The target is the [ribosomal protein bS18]-alanine N-acetyltransferase of Asaia, possibly a single domain of it.

Target sequence: MTALRIEPARPCHAAVCSAVHEACFPEAERWTRDAFHALLGTPGALGWLSLDGDQPRGLILVRQAGDEAEILTLGVHPACRRQGLARALLDHAVAFLAQRAVEALFLEVSTTNGAALALYACCGFRSCGLRKRYYPDGSDAQVLRHDLTSVIL

Starting binder, a 122-residue nanobody: QVQLVESGGGLVQPGGSLRLSCAASGFTFDDYIVGWYRQAPGKQRELVARFNPAGGTYYADSVKGRFTISGDNAKNTVYLQMNSLKPEDTAVYYCNAPPFTVLAYRRGEDYWGQGTQVTVSS

Backbone model:
Amino acid sequence: MTALRIEPARPCHAAVCSAVHEACFPEAERWTRDAFHALLGTPGALGWLSLDGDQPRGLILVRQAGDEAEILTLGVHPACRRQGLARALLDHAVAFLAQRAVEALFLEVSTTNGAALALYACCGFRSCGLRKRYYPDGSDAQVLRHDLTSVIL
Amino acid sequence: QVQLVESGGGLVQPGGSLRLSCAASGFTFDDYIVGWYRQAPGKQRELVARFNPAGGTYYADSVKGRFTISGDNAKNTVYLQMNSLKPEDTAVYYCNAPPFTVLAYRRGEDYWGQGTQVTVSS
């Protein structure tokens, strides 16, 4: 049974983050250990890992810049999909950012990624732009925005 | 204030090698994807290779195994090593640095170099 825990990710967790990311993404899209170490150490960086016991199963990395923030990556281990872990990580990040007076959260996602688009739509994200032919395969990136001002109470 | 400067193009015989450089001034590549595009006469511009701040790389099928993209953060420079060059590699090669982050994209920050000519001919 999954005993989901969500813990902060820090630069010292770069190897763990890289391992989870490797399990989630194709070789061409994978982030390196050094990249995670650097990104987690930047101002405004916020990361969380979802754990099943001692096993890391998911990762979200966010960066806050003033009253705006962006999701840099979100991934769940393939063996743990369809268990709501991506939604749990996303909800955790949104709640945290709302408490920090962040007004808007942005992300980008391939227009061909129907599962991710459906997840984000259910989580209150709406389209606010398009990056034409952003991905190497020639597909567009949908830019999404979640307003957090209605969450700050 | 921001520039990308390509260098390393030229005339080379089939089977030869060239190394293209893309040097940034006025910013660092930390928040940008760096890509090499090429455009042959009468053809559409195509993505050749790209490198992102997280370490991911992409290569077009036509250049896999022959071209290598790499970066040197200390010199704020990205390289394209081109080996086993063929006449069909003849093109103007452009360096491009679109934003890696969504917030940089929303500010309209997308950088292109002027291009460098690569000609593969005997």

Numbering is sequential along each chain, with no antibody scheme. The site spans the target's helix and loop residues around W31, strands bearing R63, E68, E70, F106 and R131, and a loop containing Y134 and P136. All structures are predicted, and every verdict on binding is computed from them rather than measured. Each step mutates the template, the best nanobody so far.

## Step 1: A54F+P98D

In CDR2, A54 rests on the target's W31 and shares a backbone hydrogen bond with T32. In CDR3, P98 has no steady partner. What does A54F+P98D do?

Result: The pair is predicted to improve binding and becomes the template. F54 keeps the old contacts and reaches the target's A35 and L39, while D98 forms a salt bridge with R131. Either added hydrophobic contact or charge pairing could be responsible.

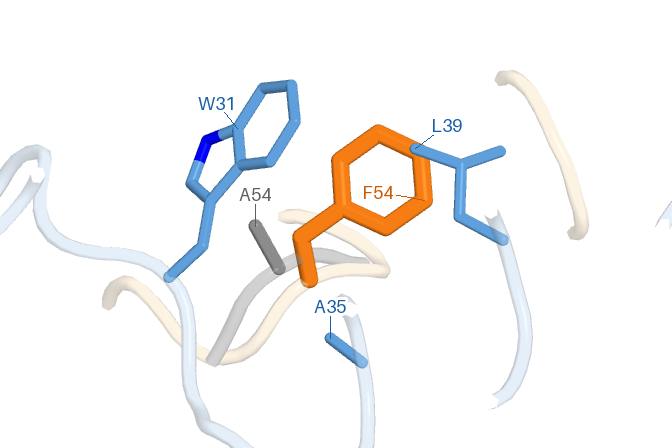
A54F beside the target's W31, A35 and L39, with the old side chain gray, the new one orange and target residues blue. These views use one predicted model apiece and draw its polar contacts as dashes; the text follows the consensus of the predictions, so the two can differ.

## Step 2: G56D+D98Y

G56 in CDR2 grazes the target's A28 and R30, and D98 pairs with R131. How does G56D+D98Y fare?

Result: It falls far behind in the prediction, with no reliable pose. Tyrosine cannot keep the salt bridge, and aspartate may sit poorly at 56, but the effects cannot be separated.

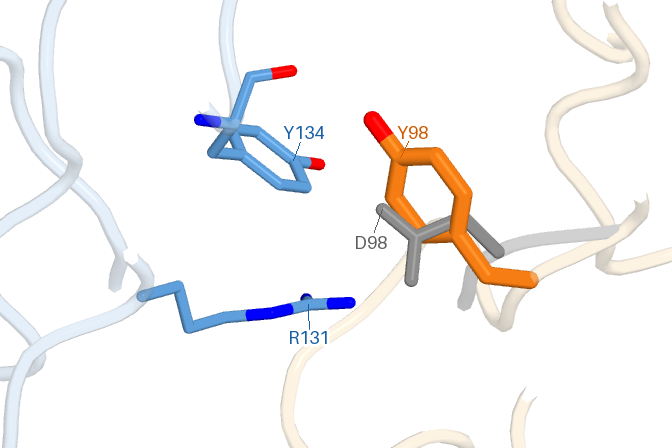
D98Y near the target's R131 and Y134.

## Step 3: L103S

L103 in CDR3 lies against the target's E68, A69, E70 and F106, and its backbone bonds to E70. What happens with L103S?

Result: Binding is predicted to weaken sharply, and no convincing pose emerges. Small, polar serine probably cannot replace leucine's packing across these strands.

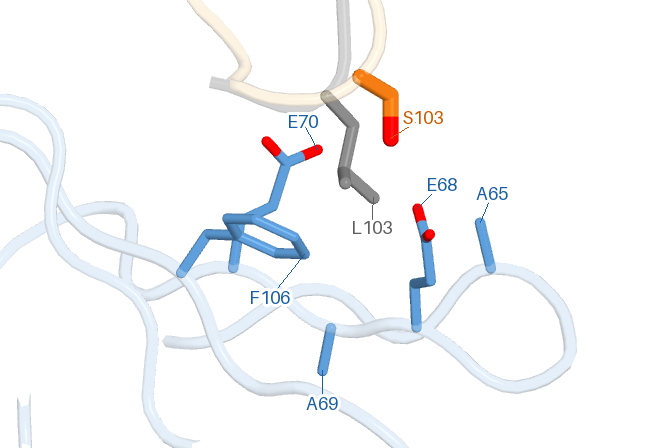
L103S with the target's A65, E68, A69, E70 and F106.

## Step 4: T57K

T57 in CDR2 only brushes the target's A28. Does T57K matter?

Result: The mutation is predicted to strengthen binding and is kept. K57 makes a backbone-to-backbone hydrogen bond with A28, so the gain may reflect loop placement more than lysine's charge.

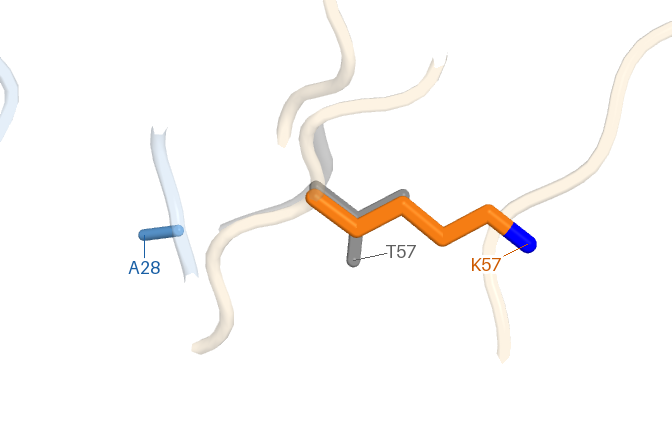
T57K beside the target's A28.

## Step 5: D31N+R50K

D31 in CDR1 forms a salt bridge with the target's R63, and R50 in CDR2 hydrogen-bonds to the backbone of Y134. What follows from D31N+R50K?

Result: The pair is predicted to impair binding. K50 retains its bond, but N31 offers R63 only a neutral hydrogen bond, and the binder's T101 loses contact with the target's L72. The missing charge pair is a plausible cause, though not isolated here.

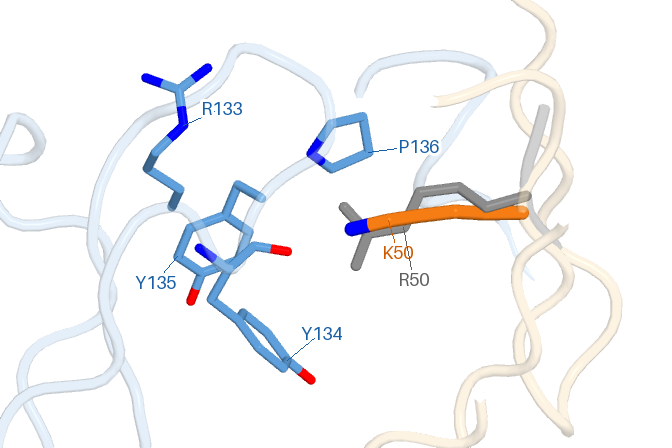
R50K beside the target's R133, Y134, Y135 and P136.

## Step 6: I33N+T101G

I33 in CDR1 leans on the target's Y134. T101 in CDR3 hydrogen-bonds to E70 and touches L72. Where does I33N+T101G land?

Result: It comes out ahead in the prediction and becomes the template. N33 hydrogen-bonds to Y134, and G101 makes only glancing contacts. The binder's D98 now packs against Y134, while its F100 loses contacts with W31 and Y134. The new bond or a roomier loop could explain the gain.

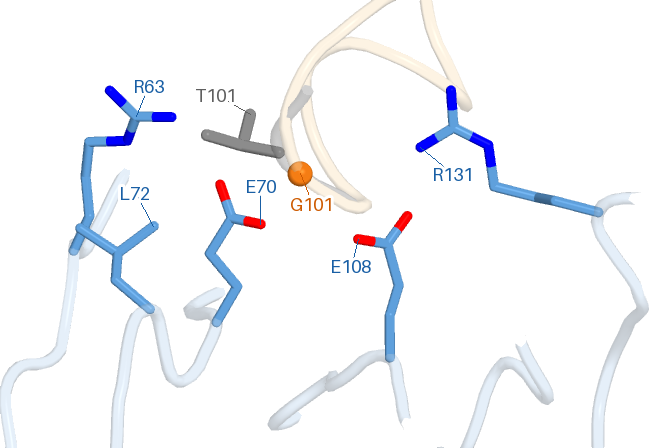
T101G among the target's R63, E70, L72, E108 and R131.

## Step 7: D31Y

D31 still pairs with the target's R63. How does the aromatic substitution D31Y compare?

Result: Predicted binding weakens. Y31 packs against R63, and the binder's F100 gains a backbone bond to that arginine, but apparently neither replaces the salt bridge. Together with step 5, this suggests that negative charge matters here.

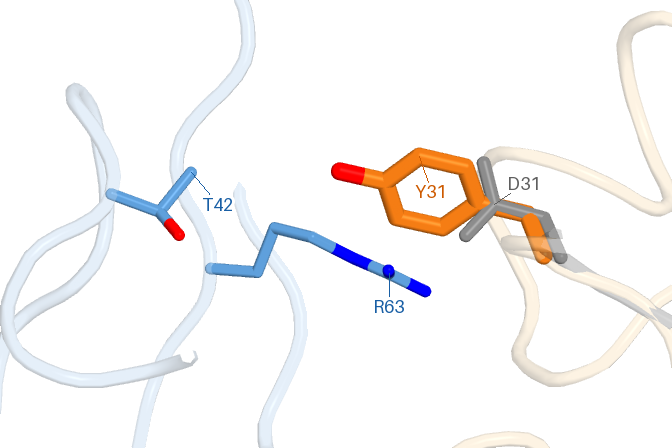
D31Y near the target's T42 and R63.

## Step 8: R50F+G101Q

R50 bonds to the backbone of the target's Y134, while G101 skims E70, E108, R131 and Y134. What comes of R50F+G101Q?

Result: The pair is predicted to impair binding severely, leaving no trustworthy pose. Glutamine may crowd the space at 101, although the ring at 50 could also contribute.

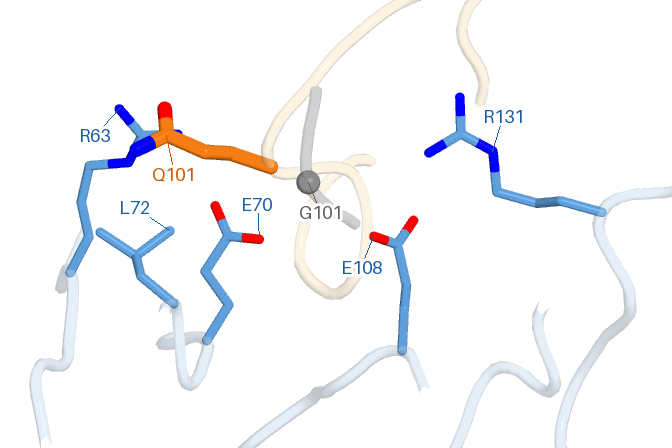
G101Q, laid onto the template's pose, among the target's R63, E70, L72, E108 and R131.

## Step 9: R50M

Taken alone, R50M removes the group that bonds to the target's Y134 backbone. What is the effect?

Result: Predicted binding is about the same, and the template stays. M50 packs against the target's P136, the binder's G101 gains a backbone bond to R131, and its D98 slips off Y134. The arginine's hydrogen bond seems replaceable.

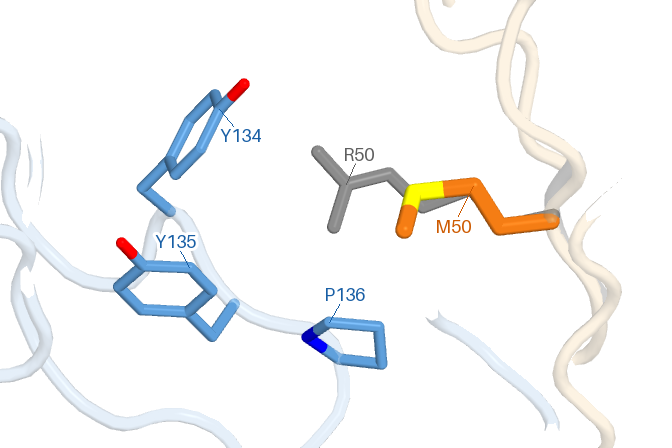
R50M beside the target's Y134, Y135 and P136.

## Step 10: P99K

P99 in CDR3 bonds through its backbone to the target's R131. What does P99K change?

Result: The variant comes out behind in the prediction. The backbone bond survives, and the binder's R107 gains a salt bridge with the target's E68, but neighbouring D98 loses both R131 and Y134. Proline's rigidity may hold that aspartate in position.

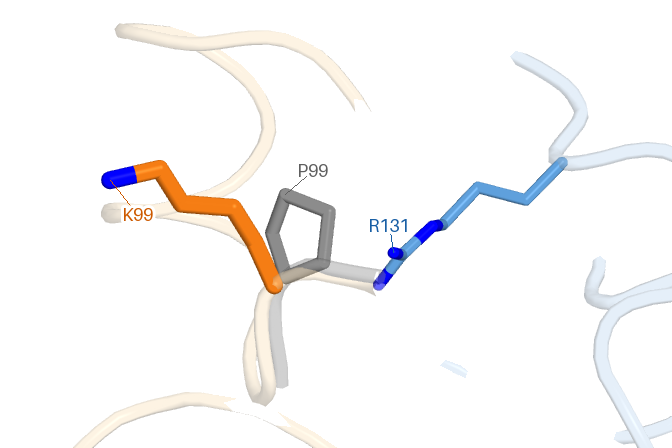
P99K beside the target's R131.

## Step 11: Y105F

Y105 in CDR3 rests on the target's R131. Does removing its hydroxyl with Y105F make a difference?

Result: The prediction is essentially level, so the template keeps tyrosine. F105 packs against R131 too, suggesting that the ring supplies the useful contact.

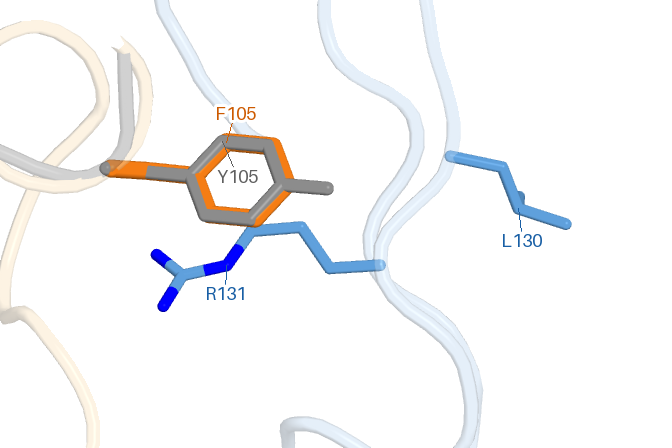
Y105F near the target's L130 and R131.

## Step 12: G55L+G101L

G55 in CDR2 lightly touches the target's R30 and T32, and G101 remains in loose contact around E70. How does G55L+G101L perform?

Result: Binding is predicted to weaken greatly. L55 meets the target's E29, and L101 meets R63 and E70. However, the binder's G56 loses a backbone bond to R30, D98 leaves Y134, and V102 trades L107 for packing on E70. Added bulk at either position may displace the loops.

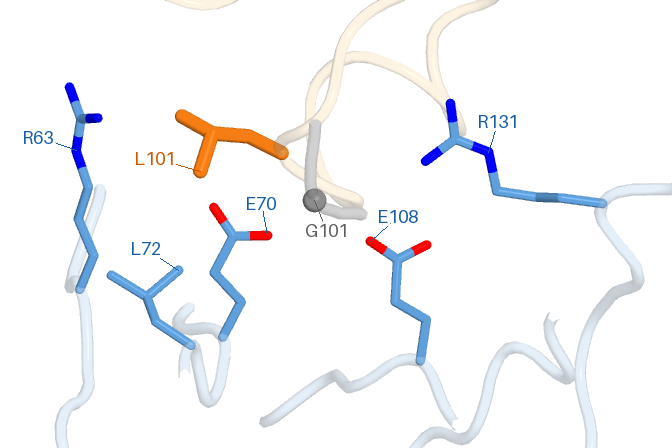
G101L among the target's R63, E70, L72, E108 and R131.

## Step 13: G56A

G56 shares a backbone hydrogen bond with the target's R30. What does adding a methyl group through G56A do?

Result: It is predicted to improve binding and is carried forward. A56 packs against the target's E29 in place of the R30 bond. A small, neutral group probably fits here, whereas the aspartate of step 2 may have been repelled by that glutamate.

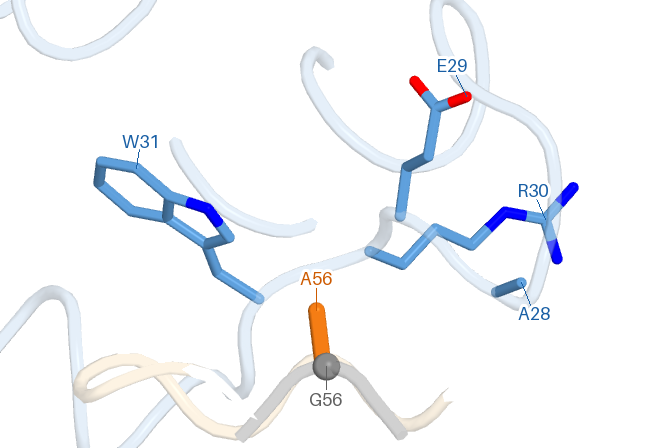
G56A beside the target's A28, E29, R30 and W31.

## Step 14: Y105P

Y105 still lays its ring against the target's R131. What happens with Y105P?

Result: Proline is predicted to impair binding and finds no steady partner. The binder's R106 also loses the target's E68 and F106, and its V102 loses L107. Proline probably distorts CDR3 as well as removing the ring.

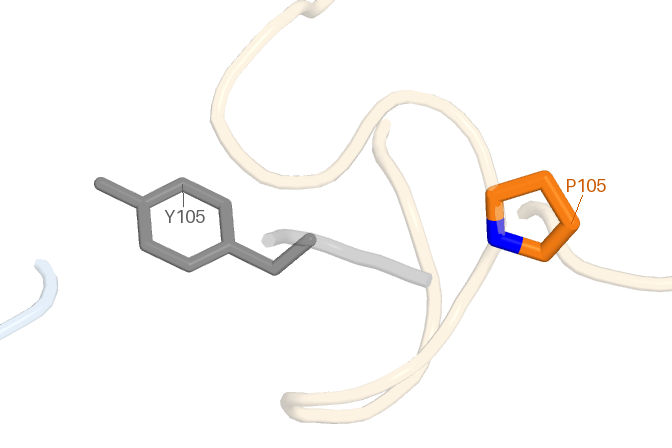
Y105P, with the old binder laid onto the new pose and no target residue close enough to draw.

## Step 15: F100V+G101I

F100 in CDR3 grazes the target's W31, R63, L72 and Y134, and G101 is likewise loosely engaged. How does F100V+G101I turn out?

Result: It trails far behind in the prediction. V100 makes little contact, and I101 presses on the target's R63, E70 and L72. Meanwhile the binder's F54 loses A35, L103 loses A69, and R106 loses its salt bridge with E68. Crowding at 101 would fit steps 8 and 12, though each includes a second mutation.

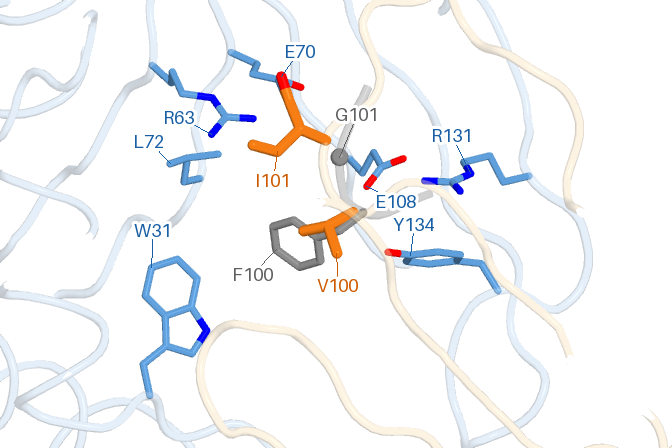
F100V+G101I among the target's W31, R63, E70, L72, E108, R131 and Y134.

## The best design

The best design is that of step 13, carrying I33N+A54F+G56A+T57K+P98D+T101G. It comes out far ahead of the start in the prediction, with a confidently modelled interface.

Final sequence: QVQLVESGGGLVQPGGSLRLSCAASGFTFDDYNVGWYRQAPGKQRELVARFNPFGAKYYADSVKGRFTISGDNAKNTVYLQMNSLKPEDTAVYYCNADPFGVLAYRRGEDYWGQGTQVTVSS

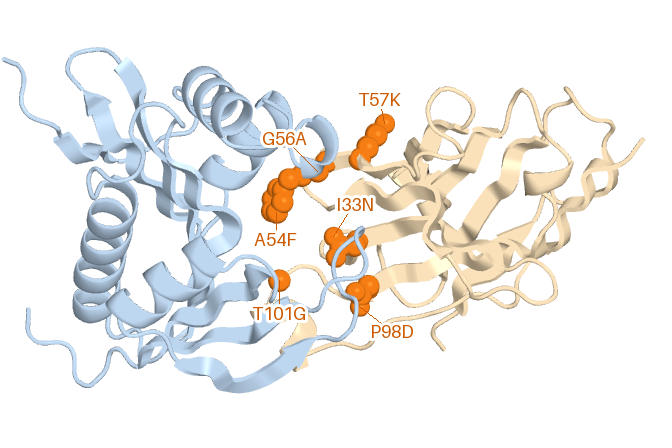
The final complex, with the target pale blue, the binder pale orange and side chains that differ from the start as orange spheres.

## What this target wants

The predictions favor hydrophobic CDR3 residues on the target's strands around E70 and F106, supplied by the binder's V102 and especially L103. Charge pairs surround them: the binder's D31 with the target's R63, D98 with R131, and R106 with E68. Proline suits binder position 99, and either tyrosine or phenylalanine suits 105.

In CDR2, the favored design places F54 against the target's W31, A35 and L39, followed by small A56 and by K57, while position 50 accepts arginine or methionine. N33 offers a hydrogen bond to the target's Y134. The support for N33, F54, D98 and G101 comes from paired mutations, so their individual worth is uncertain.

The predictions argue against removing the charge at binder position 31, or placing lysine at 99, serine at 103 or proline at 105. They also suggest avoiding bulk at 101, where every variant with a large side chain falls far behind.